Mutating a minibinder against a Desulfobacter PqqD family protein

The target was a PqqD family protein from Desulfobacter, or possibly one domain of it.

Target sequence: MDPDTVYAPSEKIISRDILGEIVIVPIESGLADFSDAMFSFNDTGALAWKCIEQKKTIRQICTAIAEEYDSSMGQIEQGVKKLLTELLEKKIIVEWTS

Starting binder sequence: SLVRRKKRRALLKFRALVLDPRITNEEVKVIAKNFIEYIAKFFDKEEDIKELEKYVEKIVEQIIKDPDDEEKIEELLMDLYKFLMQ

Predicted structure:
Amino acid sequence: MDPDTVYAPSEKIISRDILGEIVIVPIESGLADFSDAMFSFNDTGALAWKCIEQKKTIRQICTAIAEEYDSSMGQIEQGVKKLLTELLEKKIIVEWTS
Amino acid sequence: SLVRRKKRRALLKFRALVLDPRITNEEVKVIAKNFIEYIAKFFDKEEDIKELEKYVEKIVEQIIKDPDDEEKIEELLMDLYKFLMQ
């Protein structure tokens, strides 16, 4: 992943912050199935999601996490890339071009 | 418990869907039907399922009547939450 790439939430999902929980529901599947586990974010994942909503680059996401958490940049980058790969596979995010 | 967690997470998904402005009134009815069908699996007694239906129907009716009265919709969602968690 190029650290200057921007990802953004898919237009085909609903995202809400409800009582400190981030709820992500694909619009199509939300009409049909309540048995699916919701996407669960840890604290760093929730911060990354807020950055994705703001259309920040991968570099900016990692910087924001490094400012809030006492982890090495290498660990942060690895965790962010893993998270973004999962969100891409689930079609929750898309590559953003402005 | 696992059942309480499943009910709670289903309710959060339900709330997120029915309060989203991209969801039409017809879609709210479908979402509500599917929500009831899923949650009913956790009940043994028909009267509890009928009670569930009443709480959900009040929410749907309020959204159709006045989707902009978010305070009232949230009040009804809280009533449903309390019913599910008792």
């Amino acid at each position: 992943m190029d650290p200057d790439t921007v990802y953004a939430p898919s237009e085909k999902i609903i995202s809400r912050d409800i009582l400190g929980e981030i709820v992500i529901v694909p619009i199509e599947s939300g009409l049909a199935d309540f048995s699916d586990a919701m996407f669960s974010f840890n604290d760093t994942g929730a911060l990354a999601w807020k950055c994705i909503e703001q259309k920040k680059t991968i570099r900016q996401i990692c910087t924001a996490i490094a400012e809030e958490y006492d982890s090495s940049m290498g660990q942060i980058e690895q965790g962010v890339k893993k998270l973004l790969t999962e969100l891409l596979e689930k079609k929750i995010i898309v590559e953003w071009t402005s | 418990s696992l059942v309480r967690r499943k009910k709670r997470r289903a309710l959060l998904k339900f709330r997120a869907l029915v309060l989203d402005p991209r969801i039409t009134n017809e879609e709210v009815k479908v979402i509500a039907k599917n929500f009831i069908e899923y949650i009913a699996k956790f009940f043994d007694k028909e009267e509890d399922i009928k009670e569930l239906e009443k709480y959900v129907e009040k929410i749907v009716e309020q959204i159709i009547k006045d989707p902009d009265d978010e305070e009232k919709i949230e009040e009804l969602l809280m009533d449903l939450y309390k019913f599910l968690m008792q």

Every structure and every effect on binding described here was computed, not measured in an experiment.

1. V30E put a negative charge on the binder's second helix, where Val30 only grazed the target's Leu31. The mutation was predicted to be harmful, and the starting design remained the incumbent. The variant could not be placed reliably on the target, so no contacts were available to explain why.

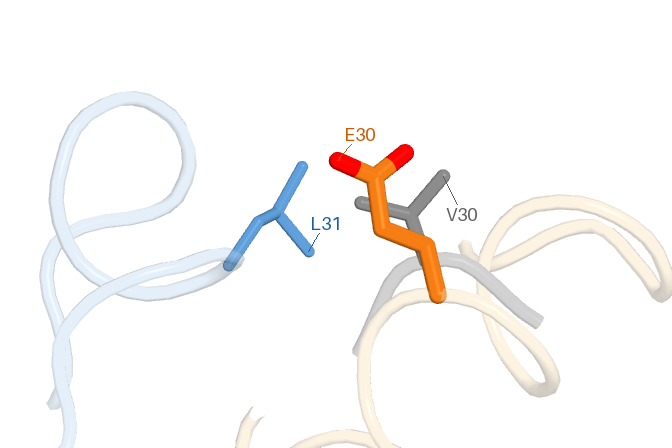
V30E beside the target's Leu31, with the old side chain in gray, the new one in orange and the target in blue. In every panel, a dashed line is a polar contact in that particular model; the text counts only contacts that most of the models share.

2. R15Q+I63V changed the binder's Arg15, which lay against the target's Ile18 from the first helix, and Ile63, which sat in the third helix without a lasting target contact. This variant was expected to be a stronger binder and became the incumbent. Gln15 still met Ile18. The salt bridge to the target's Arg16 passed from the binder's Asp20 to its Glu70, and its Leu19 settled against that arginine. The binder's Lys13 traded contact with the target's Val25 for a hydrogen bond to the Asp36 backbone, while the binder's Asn34 lost its bond to the target's Leu31. Removing a positive charge near Arg16 may have helped, but neither mutation was tested alone.

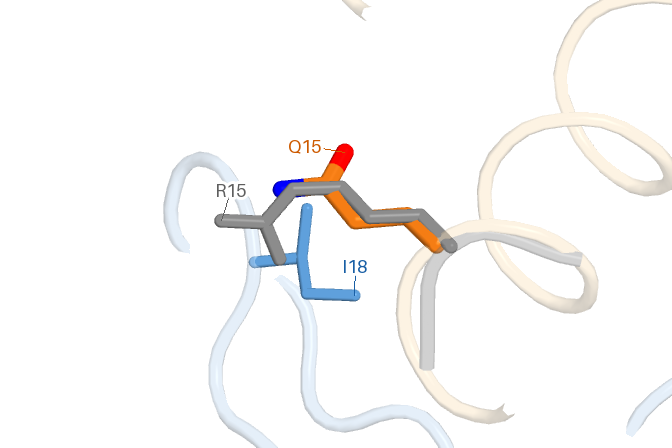
R15Q beside the target's Ile18.

3. F35I replaced a second-helix ring that rested on the target's Phe34 with a branched side chain. The swap was predicted to be harmless but brought no gain, and was not kept. Ile35 still reached Phe34, suggesting that this contact did not require an aromatic ring.

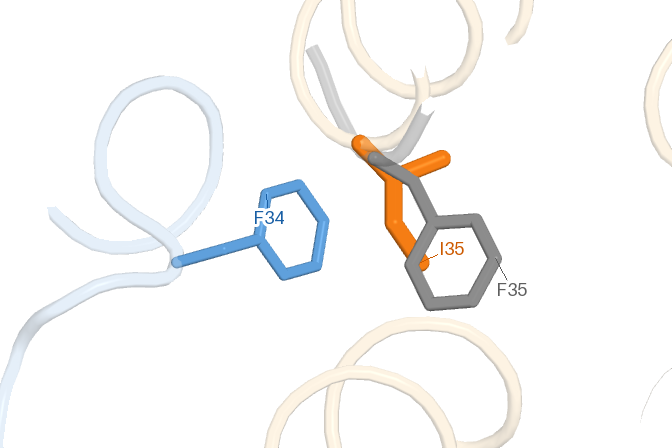
F35I beside the target's Phe34.

4. I31M+F35M put methionines into the second helix, where Ile31 touched the target's Leu31 and Phe34, and Phe35 touched that same Phe34. By the model, this variant was far less likely to bind, and it was dropped. No dependable bound arrangement emerged. Flexible side chains at both positions may have left the target's ring poorly supported.

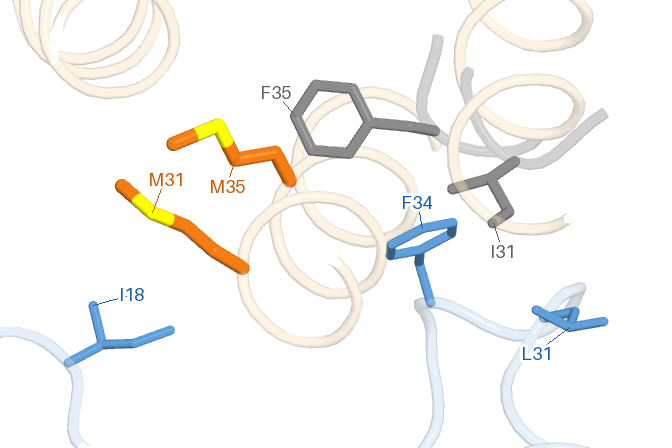
I31M+F35M overlaid on the incumbent's pose, with the target's Ile18, Leu31 and Phe34.

5. I31M alone changed the isoleucine beside the target's Leu31 and Phe34, leaving the binder's Phe35 in place. Predicted binding was about the same, so the incumbent stayed. Met31 kept both contacts. The preceding loss therefore probably came from F35M or from having both methionines together.

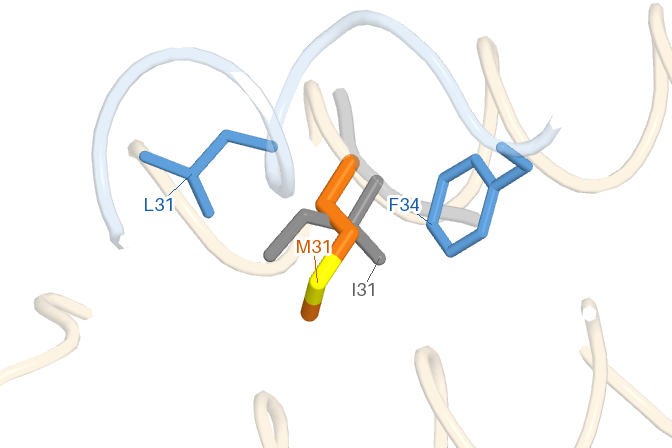
I31M with the target's Leu31 and Phe34.

6. A16M lengthened a small first-helix residue that sat against the target's Val23. The mutation was expected to hurt and was discarded. Met16 reached the target's Ile14, Arg16, Val23 and Val25, but the binder lost its Arg8 salt bridge to Glu21, its Gln15 contact with Ile18 and its Leu19 backbone hydrogen bond to Arg16. The extra bulk probably nudged the helix out of place along the target's strands.

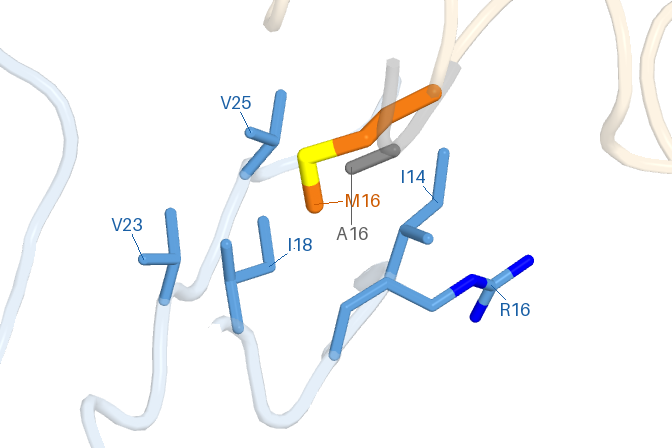
A16M among the target's Ile14, Arg16, Ile18, Val23 and Val25.

7. E27N shortened and neutralized a second-helix glutamate that just brushed the target's Leu31. It was expected neither to help nor to hurt, and was left behind. Asn27 made the same marginal contact, which may be why the change mattered so little.

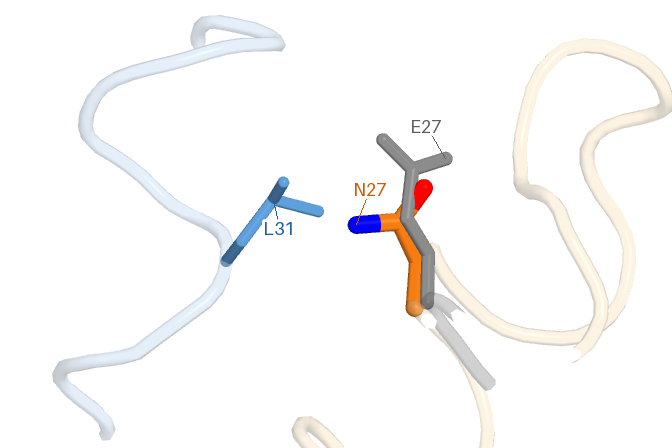
E27N near the target's Leu31.

8. R9K exchanged one positive side chain for another in the first helix, where Arg9 leaned on the target's Met38. The variant was about as likely to bind, by the model, and the incumbent held. Lys9 also lay against Met38, so either long side chain seemed adequate.

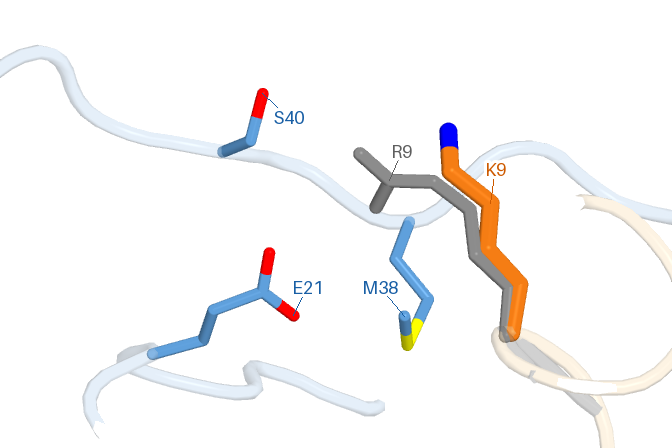
R9K with the target's Glu21, Met38 and Ser40.

9. L19F+R22N altered the end of the first helix and the following loop. Leu19 touched the target's Arg16 and hydrogen-bonded to it through its own backbone, while Arg22 bonded to the target's backbone at Glu11 and Ile13 and rested on Ile27. The result was expected to be a much weaker binder and was rejected. Its position on the target was uncertain. Asparagine may have been too short to replace arginine's bonds, though the new ring could also have contributed.

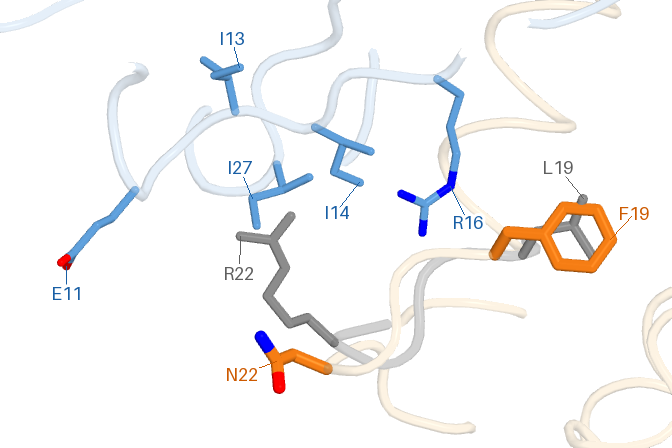
L19F+R22N with the target's Glu11, Ile13, Ile14, Arg16 and Ile27.

10. L17Y introduced a hydroxyl-bearing ring in the first helix, where Leu17 contacted the target's Val25 and Phe34. The mutation was predicted to be helpful and joined the incumbent. Tyr17 lay against the target's Ile14, Val25, Pro26 and Ala32 and hydrogen-bonded to the Pro26 backbone, while the binder's Lys13 regained Val25. Tyrosine probably suited this site because it could cover a nonpolar patch and also satisfy a polar backbone group.

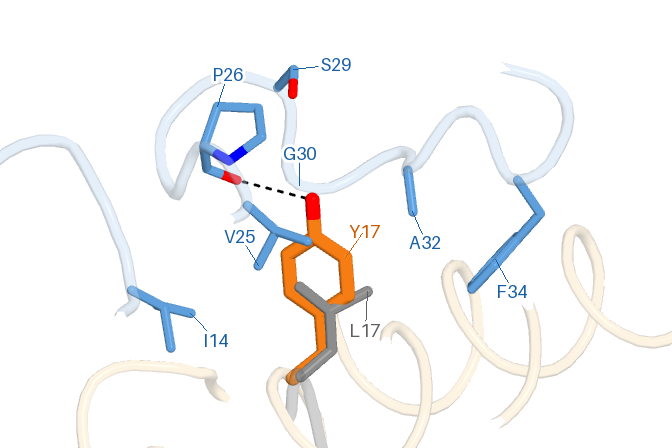
L17Y among the target's Ile14, Val25, Pro26, Ser29, Gly30, Ala32 and Phe34.

11. N34K placed a longer, positive side chain in the second helix, where the binder's Asn34 touched the target's Phe34. By the model, this variant was more likely to bind, and it became the incumbent. Lys34 hydrogen-bonded to the target's backbone at Ser29, Gly30 and Ala32 and lay along Gly30, Ala32 and Phe34. The binder's Tyr17 also gained contact with Phe34. Lysine's reach likely let its amino group engage the carbonyls of this turn.

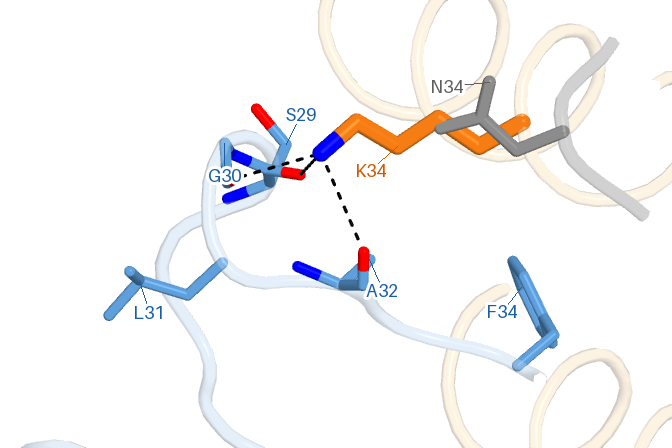
N34K with the target's Ser29, Gly30, Leu31, Ala32 and Phe34.

12. R22L substituted a nonpolar residue for the loop arginine that bonded to the target's Glu11 and Ile13 backbone and touched Ile27. It was expected to hurt badly and was discarded. Leu22 found no lasting partner, the binder's Ile23 lost the target's Ile14, and the binder's Lys34 lost its bonds to Ser29 and Ala32. Arginine seemed to anchor the wider interface, which could also explain the result for L19F+R22N.

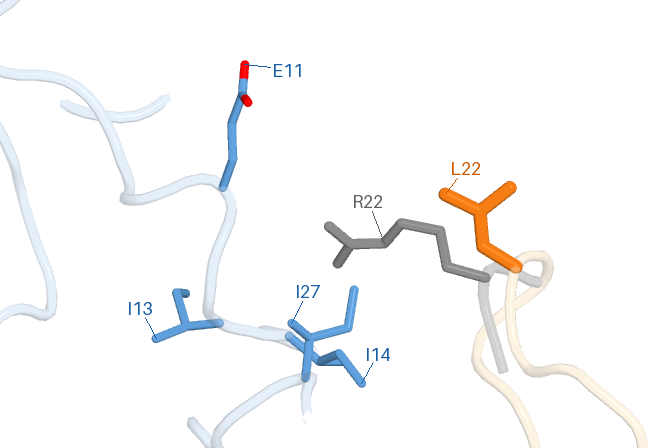
R22L with the target's Glu11, Ile13, Ile14 and Ile27.

13. L19R+V30E added opposite charges to the binder at Leu19, beside the target's Arg16, and at Val30, now against the target's Ser29. Together they were predicted to be harmless, with no gain to carry forward. Arg19 touched Arg16, bringing like charges close, while Glu30 hydrogen-bonded to Ser29. That polar partner may explain why V30E was tolerated here, unlike in the starting design.

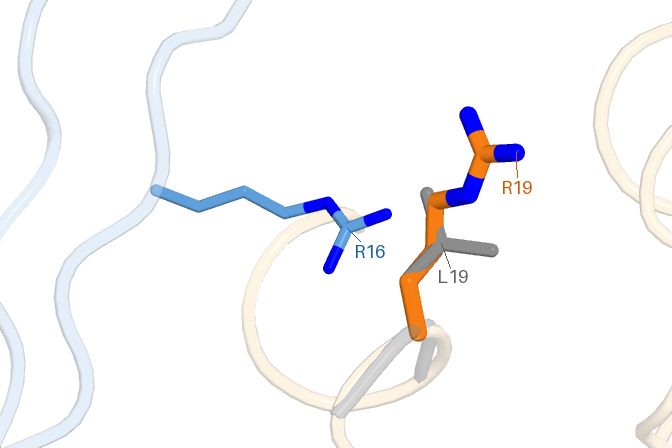
L19R beside the target's Arg16.

14. N25P put proline at the start of the second helix, where Asn25 had no persistent target contact. Expected binding hardly changed, and the incumbent stayed. Pro25 also remained clear of the target, and proline is often tolerated in a helix's first turn.

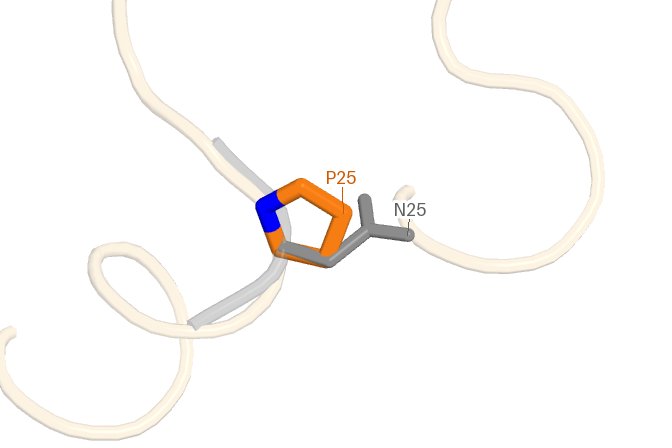
N25P, with no target residue near enough to draw.

15. L19R alone replaced the leucine that touched the target's Arg16 and bonded to it through the binder's backbone. The mutation was predicted to be neutral and was not adopted. Arg19 again lay against Arg16 despite their shared charge, perhaps because flexible side chains can touch while keeping their charged tips apart.

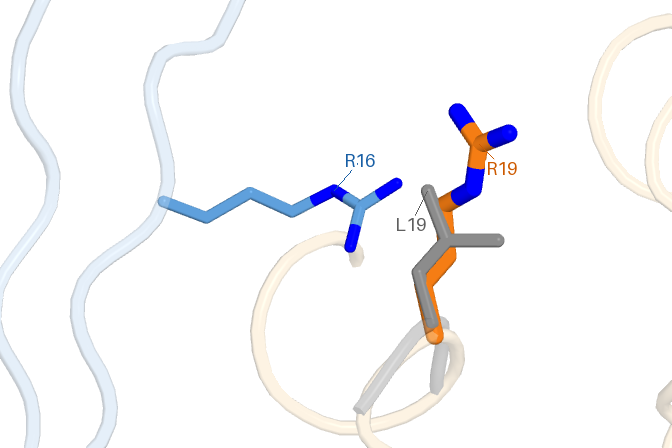
L19R with the target's Arg16.

16. L19R+E27Q combined that change beside the target's Arg16 with neutralizing the binder's Glu27, which now rested on the target's Ser29. This variant was expected to be a weaker binder and was dropped. Arg19 sat as before, while Gln27 kept Ser29 and added a hydrogen bond to the target's Ile27 backbone. Since L19R alone was neutral, E27Q or the pairing was probably responsible. The contacts did not explain the loss, and E27N had removed the same charge harmlessly in an earlier design.

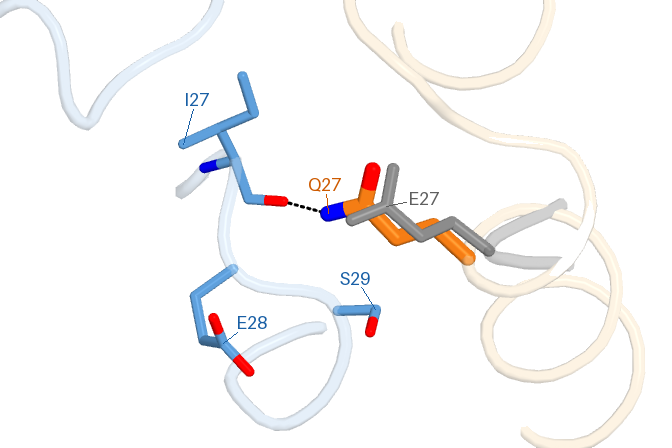
E27Q with the target's Ile27, Glu28 and Ser29.

17. K82R changed a fourth-helix lysine that made no regular contact with the target. The model found the variant neither more nor less likely to bind, so it was set aside. Arg82 kept the charge and stayed outside the interface, which probably left little to change.

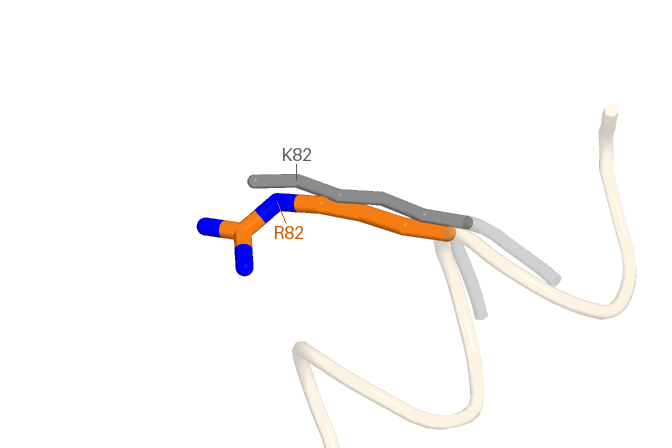
K82R, with no target residue close enough to show.

18. Y17F removed the hydroxyl from the binder's Tyr17, which touched the target's Ile14, Val25, Pro26, Ala32 and Phe34 and bonded to the Pro26 backbone. The mutation was predicted to be very harmful, and tyrosine stayed. Phe17 lost both the bond and the contact with Pro26 but kept its other neighbors, while the binder's Lys34 lost its bond to Ala32. The hydroxyl therefore seemed central to tyrosine's advantage.

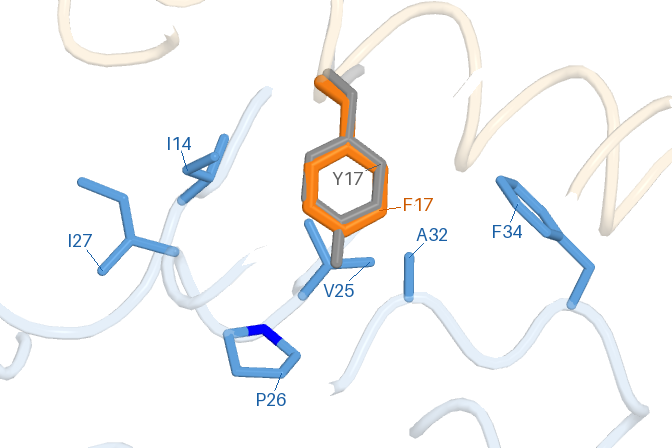
Y17F among the target's Ile14, Val25, Pro26, Ile27, Ala32 and Phe34.

19. F14N put a small polar residue in the first helix, where the binder's Phe14 lay against the target's Phe34. It was expected to hurt severely and was rejected. No trustworthy complex was obtained, but losing the ring probably opened the nonpolar pocket around Phe34.

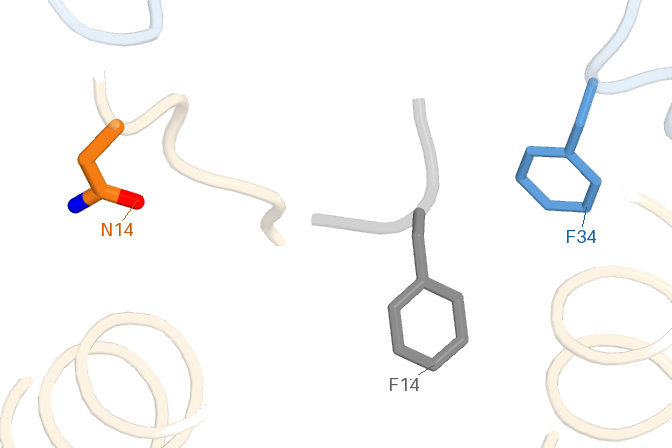
F14N overlaid on the incumbent's pose, with the target's Phe34.

The best design overall was variant 11, carrying R15Q+L17Y+N34K+I63V. It was expected to be a far stronger binder than the starting design, and its interface was modelled with confidence.

Final binder sequence: SLVRRKKRRALLKFQAYVLDPRITNEEVKVIAKKFIEYIAKFFDKEEDIKELEKYVEKIVEQVIKDPDDEEKIEELLMDLYKFLMQ

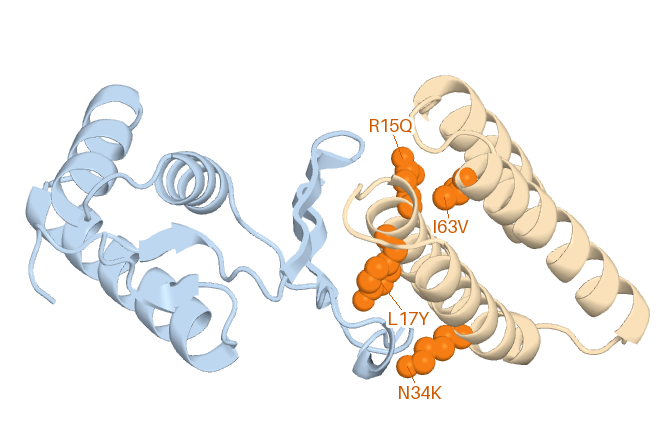
The final complex, with the target in pale blue, the binder in pale orange and the side chains that differ from the start as orange spheres.

For this target, the predictions favored binder side chains that could reach its backbone and donate hydrogen bonds: tyrosine at 17 for Pro26, arginine at 22 for Glu11 and Ile13, and lysine at 34 for Ser29, Gly30 and Ala32. They also favored a nonpolar pocket around the target's Phe34, lined by the binder's Ala10, Phe14, Tyr17, Ile31, Phe35 and Tyr38. Against the target's strands, small alanine was preferred to methionine at binder position 16, while glutamine at 15 was supported only together with valine at 63.

The changes to avoid, by the model, were removing the binder's Tyr17 hydroxyl, replacing Arg22 with a shorter side chain, making position 14 small and polar, crowding position 16, and placing methionine at both 31 and 35. Binder positions 9, 25 and 82 tolerated the substitutions tried, and 19 accepted arginine, while results at 27 and 30 varied with the mutation or its context. Added contacts alone did not ensure better predicted binding.